How does a binder grip a surface made largely of alanine, valine and leucine while also satisfying the charged and polar groups around it? That is the problem posed by this site on an aspartyl protease family protein from Xanthomonas sp. XNM01. The binder is a nanobody, numbered sequentially along its chain. All structures here are computer models, and all binding outcomes are predicted from them, not measured.

Target: MRLVHSIVLGVSLLIAAAPTQAMASPGTGAHPFELSSTGHIVVPAEINRRAVYLVVDTGAAASVIDAAAAESLGMTPAAGADAVATGAGGAGLRLQTSHGNQFRFAGTETSDFTFRIMDLGHVVRALAADGRPIIGVVGVDWLERHGATISYSERTISTTR

Starting nanobody: QVKLEESGGGSVQTGGSLRLTCAASGRVSGIIITGWFRQAPGKEREFVSGIADFGGGTGYADSVKGRFTISRDNAKNTVDLQMNSLKPEDTAIYYCAALVLYEDGERQDDKLYWGQGTQVTVSS

Mutations are always in the nanobody. Each variant is compared with its parent, the best design so far.

Q: In CDR2, Phe54 rests against target Ala60, Val64, Met118, Leu120 and Val137, while Gly57 grazes target Leu93. Is the Phe54Ile, Gly57Ile variant predicted to bind more tightly or more loosely?

A: More tightly, and it becomes the parent. Ile54 keeps target Ala60, Val64 and Val137, while Ile57 covers target Leu120 and Val123. Two aliphatic side chains probably cover this greasy patch better than one ring, though their contributions cannot be separated.

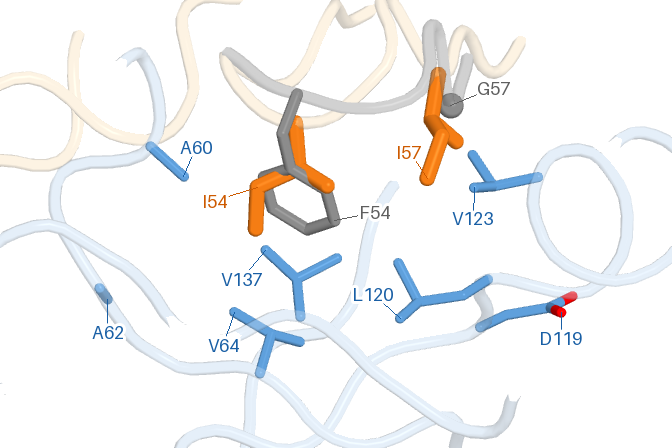
Phe54Ile and Gly57Ile near target Val64, Leu120, Val123 and Val137, with old side chains gray, new ones orange and target residues blue. Only one of the repeated predictions is pictured each time, with dashes for its possible hydrogen bonds; the text follows the consensus of the predictions, so the two can differ.

Q: Ile51 and Gly59 skim target Leu93, and Glu103 has no lasting contact. Are Ile51Leu, Gly59Asn and Glu103Arg together harmful or helpful?

A: Harmful, by prediction. Arg103 forms a salt bridge with target Glu144, but Leu51 and Asn59 offer little. Binder Asp53 loses its hydrogen bond to the target Ala61 backbone, and Ala52 leaves target Met118. Disturbing CDR2 may outweigh the new charge pair.

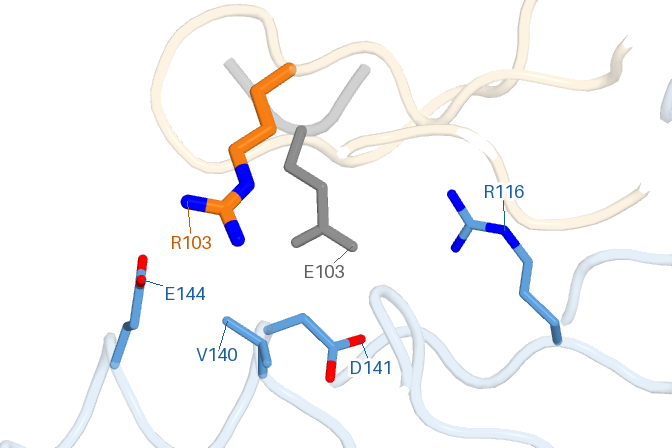
Glu103Arg near target Asp141 and Glu144.

Q: Ile54 sits against target Ala60, Val64 and Val137, Leu101 meets target Ala62 and Arg116, and Leu112 brushes target Val84. Ile54Phe, Leu101Pro and Leu112Thr: good idea or bad?

A: Neither; predicted binding holds steady and the parent stays. Phe54 adds target Leu120, Pro101 only grazes target Arg116, and Thr112 still brushes target Val84. Small gains and losses may cancel.

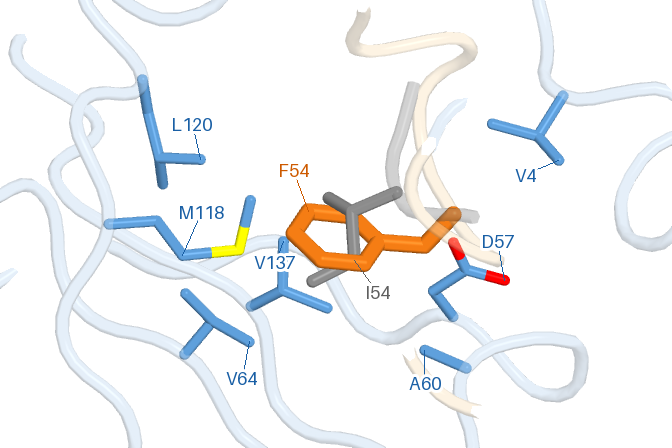
Ile54Phe near target Ala60, Val64, Leu120 and Val137.

Q: Asp53 touches target Ala60 and hydrogen-bonds to the target Ala61 backbone, while Ile54 and Leu101 sit as before. With Asp53Val, Ile54Val and Leu101Gln, would binding suffer?

A: Yes, severely in the prediction, which yields no reliable complex. Valine's side chain cannot hydrogen-bond at 53 and offers less bulk at 54, and glutamine makes 101 polar. Any of these could contribute.

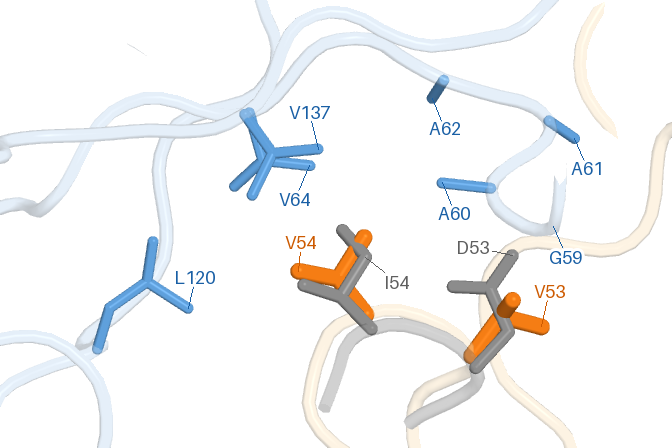
Ile54Val and Asp53Val near target Ala60, Ala61 and Val64.

Q: Ile32 in CDR1 lies against target Ala62 and Leu95, and Tyr102 has no stable contact. Do Ile32Arg and Tyr102Glu tighten or loosen binding?

A: They are predicted to loosen it greatly, leaving no trustworthy arrangement. Arginine plausibly suits this nonpolar spot poorly, especially near target Arg116, though losing Tyr102 might also unsettle CDR3.

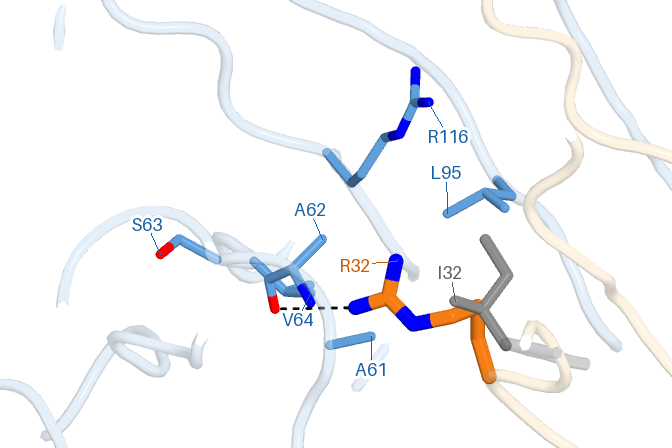
Ile32Arg near target Ala62, Leu95 and Arg116.

Q: Ile54 contacts target Ala60, Val64 and Val137, while Glu106 holds nothing on the target. Is Ile54Phe with Glu106Asp harmful or helpful?

A: Harmful in the model. Phe54 again adds target Leu120, Asp106 makes no steady contact, and binder Leu101 loses target Arg116. Since Phe54 also appears in a neutral variant, an altered CDR3 may be responsible.

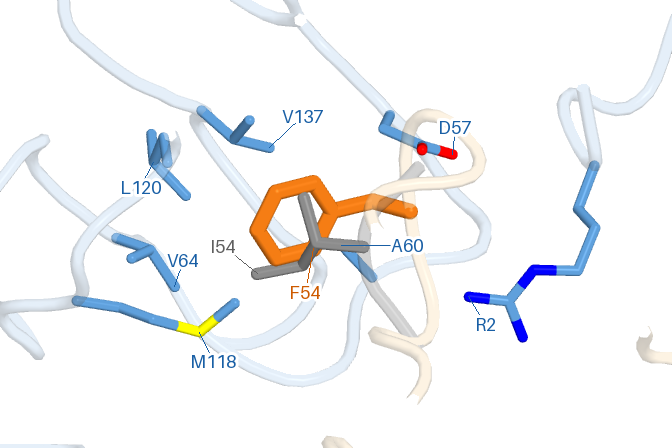
Ile54Phe near target Val64, Met118, Leu120 and Val137.

Q: Ile57 covers target Leu120 and Val123, and Glu103 remains unengaged. Ile57Met plus Glu103Tyr: good idea or bad?

A: Bad; predicted affinity drops. Met57 adds target Met118 and Tyr103 finds no partner. Meanwhile, binder Ala52 loses Met118 and Ile32 loses target Leu95, so the longer, more flexible methionine may simply displace other packing.

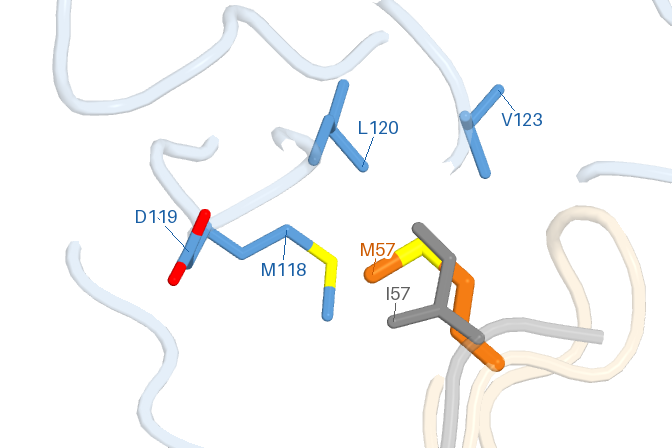
Ile57Met near target Met118, Leu120 and Val123.

Q: In CDR3, neither Glu106 nor Gln108 contacts the target consistently. Would Glu106Gly and Gln108Ser make binding suffer?

A: No, predicted binding improves greatly, making this the parent. Ser108 nestles against target Thr114 and hydrogen-bonds to target Arg116, as the backbone of binder Asp109 now does. Gly106 has no steady contact, but its flexibility and serine's small size may let the loop settle against the target strand.

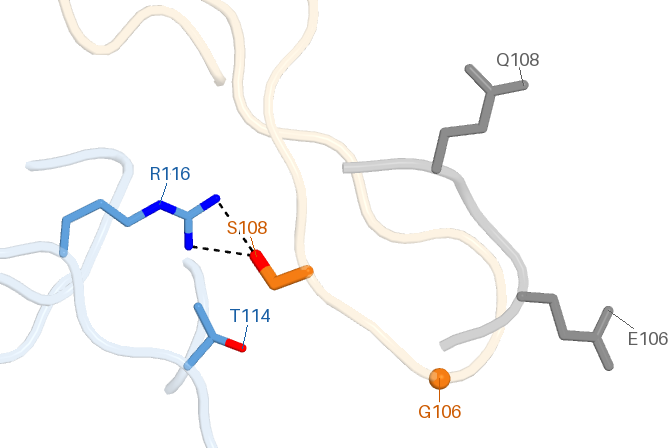
Gln108Ser and Glu106Gly near target Thr114 and Arg116, with the old binder overlaid on the new pose.

Q: Ser29 lightly touches target Ala61, and Gly55 skims target Val123. Does the Ser29Arg, Gly55Met variant bind more tightly or more loosely?

A: More loosely, the model suggests. Arg29 pairs with target Glu144 and Met55 reaches target His40 and Val123, but binder Ser108 loses its packing against target Thr114. The added contacts do not explain the decline; perhaps the CDR2 turn needs glycine's flexibility.

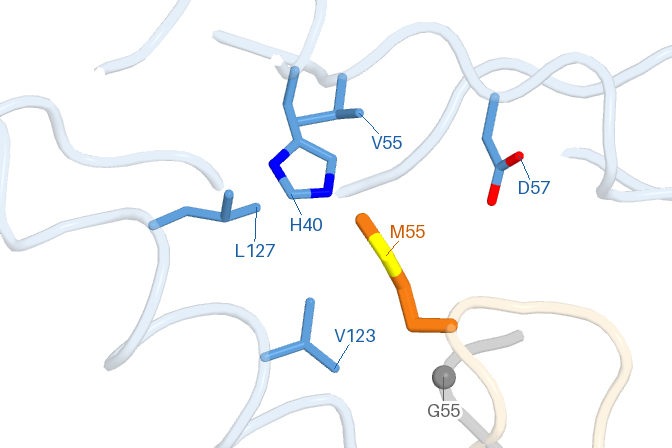
Gly55Met near target His40 and Val123.

Q: Ser29 grazes target Ala61, Asp109's backbone bonds to target Arg116, and Leu112 now lacks a steady partner. Are Ser29Arg, Asp109Tyr and Leu112Thr harmful or helpful?

A: Helpful, by prediction, and all three carry forward. Arg29 forms a salt bridge with target Glu144. Tyr109 keeps the backbone bond and leans on target His99. Thr112 hydrogen-bonds to target Asp82 and meets target Val84, as binder Ile33 and Phe37 now do. Arg29 and Thr112 each appeared earlier without a net gain, so the benefit may depend on Tyr109 or on the combination.

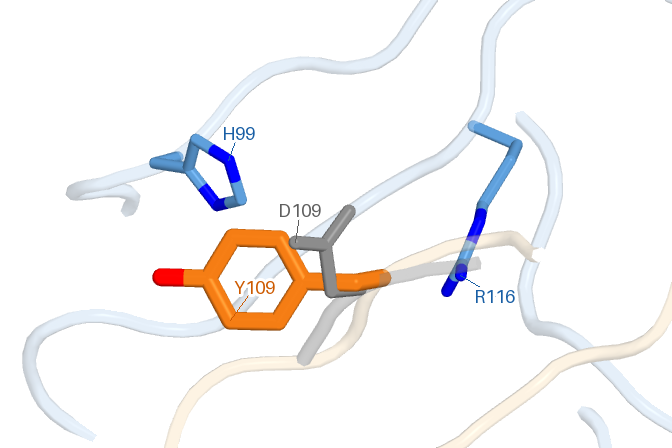
Asp109Tyr near target His99 and Arg116.

Q: Ile54 contacts target Ala60, Val64 and Val137, Leu101 touches target Ala62 and Arg116, and Asp110 forms a salt bridge with that arginine. Ile54Leu, Leu101Pro and Asp110Asn: good idea or bad?

A: Neither; computed binding is about level, so the parent stays. Leu54 trades target Ala60 for Leu120, Pro101 makes only light contact, and binder Asp53 loses its hydrogen bond. Asn110 hydrogen-bonds to target Thr97 and Arg116, which may compensate for the salt bridge.

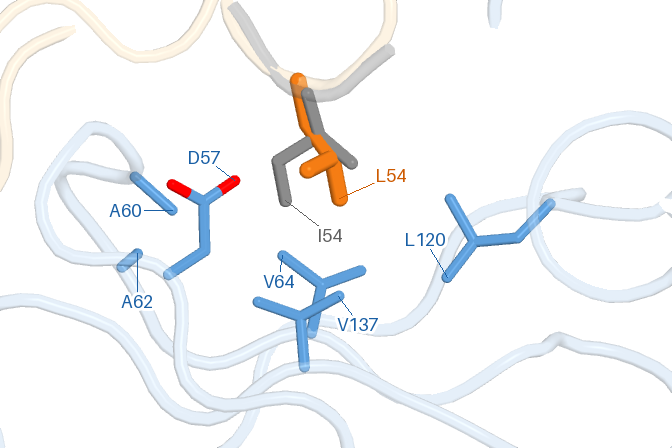
Ile54Leu near target Ala60, Val64, Leu120 and Val137.

Q: Ala52 sits lightly against target Leu93 and Met118, and Asp110 pairs with target Arg116. With Ala52Met and Asp110Met, would binding suffer?

A: Yes, predicted binding falls sharply, with no dependable complex. Unlike aspartate or asparagine, methionine is a poor polar partner for arginine, and at 52 it may be too large.

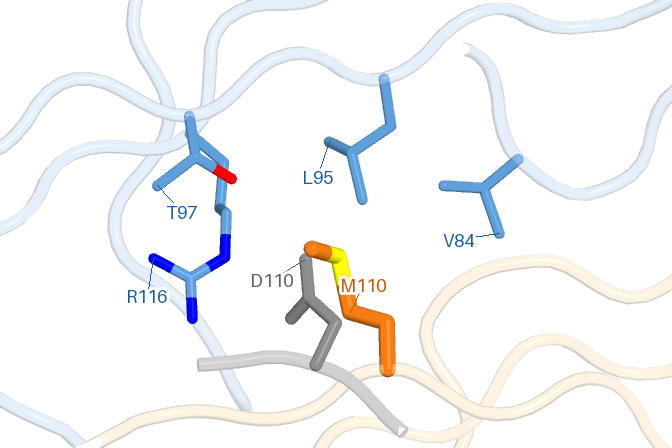
Asp110Met near target Thr97 and Arg116.

Q: Ile57 covers target Leu93, Leu120 and Val123, Leu101 meets target Ala62 and Arg116, and Thr112 engages target Asp82 and Val84. Do Ile57Leu, Leu101Ile and Thr112Ile tighten or loosen binding?

A: They loosen it greatly in the prediction. Leu57 exchanges both target leucines for target His122, and Ile101 adds target Asp141. Ile112 loses the hydrogen bonding to Asp82, while binder Ile33 and Phe37 leave Val84. Weakening two separate patches probably explains the size of the drop.

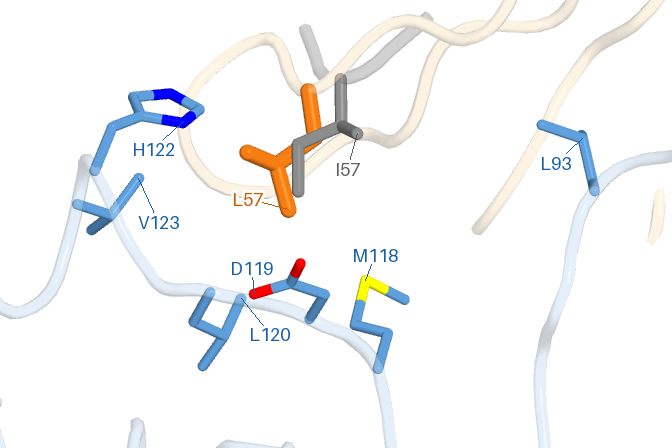
Ile57Leu near target Leu93, Leu120, His122 and Val123.

Q: Gly59 skims target Ala91 and Leu93, while Arg107 lies against target His99 and forms a salt bridge with target Asp112. Are Gly59Glu and Arg107Leu harmful or helpful?

A: Harmful, the model says. Leu107 keeps neither partner. Glu59 presses against target Gly92 and Leu93, while binder Ile57 loses Leu93 and Phe47 shifts off target Gly87 and Ala88. Both the lost charge pair and crowding are plausible causes.

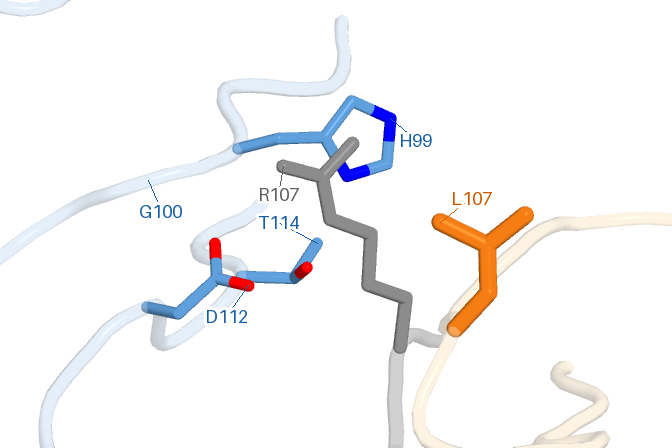
Arg107Leu near target His99 and Asp112.

Q: Leu99 rests against target Asp82 and Val84, and Leu101 against target Ala62 and Arg116. Leu99Thr with Leu101Tyr: good idea or bad?

A: Bad; expected affinity falls. Thr99 only grazes its neighbors, and Tyr101 moves to target Ala61 and Asp141. Because neutral variants tolerate weak contact at 101, thinner packing at 99 is a reasonable suspect.

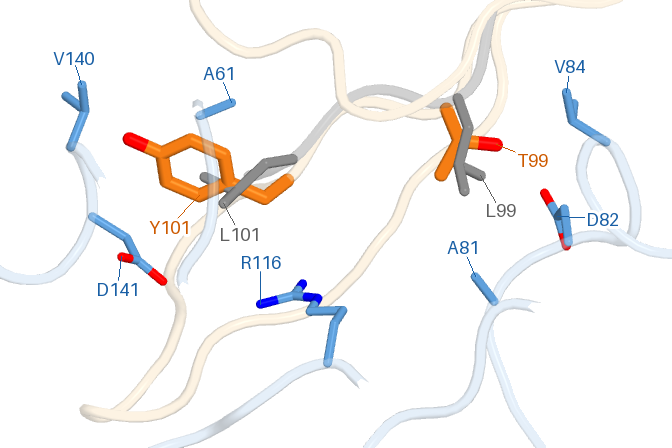
Leu101Tyr and Leu99Thr near target Ala61, Asp82, Val84 and Asp141.

Q: Gly50 brushes target Leu93, and Arg107 engages target His99 and Asp112. Would Gly50Phe and Arg107Tyr make binding suffer?

A: Yes, by prediction. Phe50 reaches target Ala88, Ala91 and Leu93, and Tyr107 hydrogen-bonds to His99. However, the salt bridge disappears, binder Tyr109 loses His99, and Ile57 loses target Leu120. Both replacements of Arg107 accompany a decline, suggesting that its charge matters, though neither is tested alone.

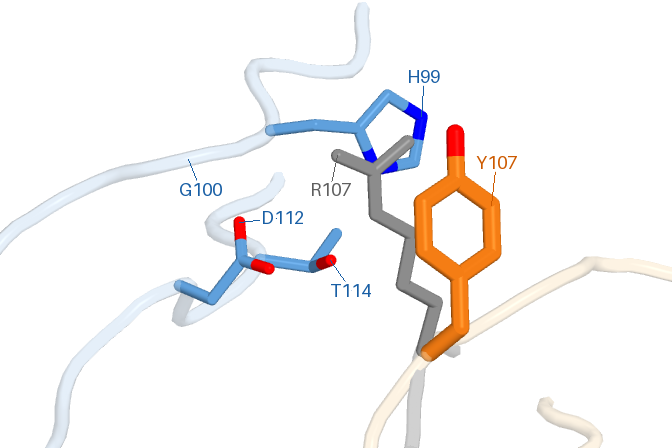
Arg107Tyr near target His99 and Asp112.

The best design overall carries Ser29Arg, Phe54Ile, Gly57Ile, Glu106Gly, Gln108Ser, Asp109Tyr and Leu112Thr. It is predicted to bind far better than the starting nanobody, with a confidently modeled interface.

Final nanobody: QVKLEESGGGSVQTGGSLRLTCAASGRVRGIIITGWFRQAPGKEREFVSGIADIGGITGYADSVKGRFTISRDNAKNTVDLQMNSLKPEDTAIYYCAALVLYEDGGRSYDKTYWGQGTQVTVSS

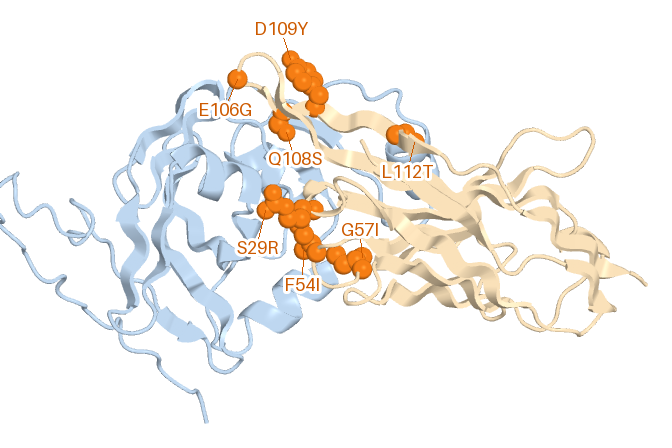
The final complex, with the target pale blue, the binder pale orange and side chains that differ from the start as orange spheres.

The predictions favor a nonpolar center. Binder Ile54 and Ile57 cover the patch around target Val64, Leu120 and Val123, with leucine or phenylalanine sometimes tolerated at 54. Binder Ile32, Ile33, Phe37 and Leu99 cover target Leu95 and Val84, and Phe47 lies against target Ala88 and Ala91.

Around that center, they favor matched polar partners: Arg107 for target Asp112, Arg29 for target Glu144, Thr112 for target Asp82, and Ser108 with aspartate or asparagine at 110 for target Arg116. Flexible Gly106 and aromatic Tyr109, beside target His99, complete the favored loop.

They disfavor variants that put charge at binder position 32, nonpolar side chains at 53, 107 or 110, or added bulk at 50, 52, 55 or 59. Since the mutations come in groups, each of these preferences remains an inference.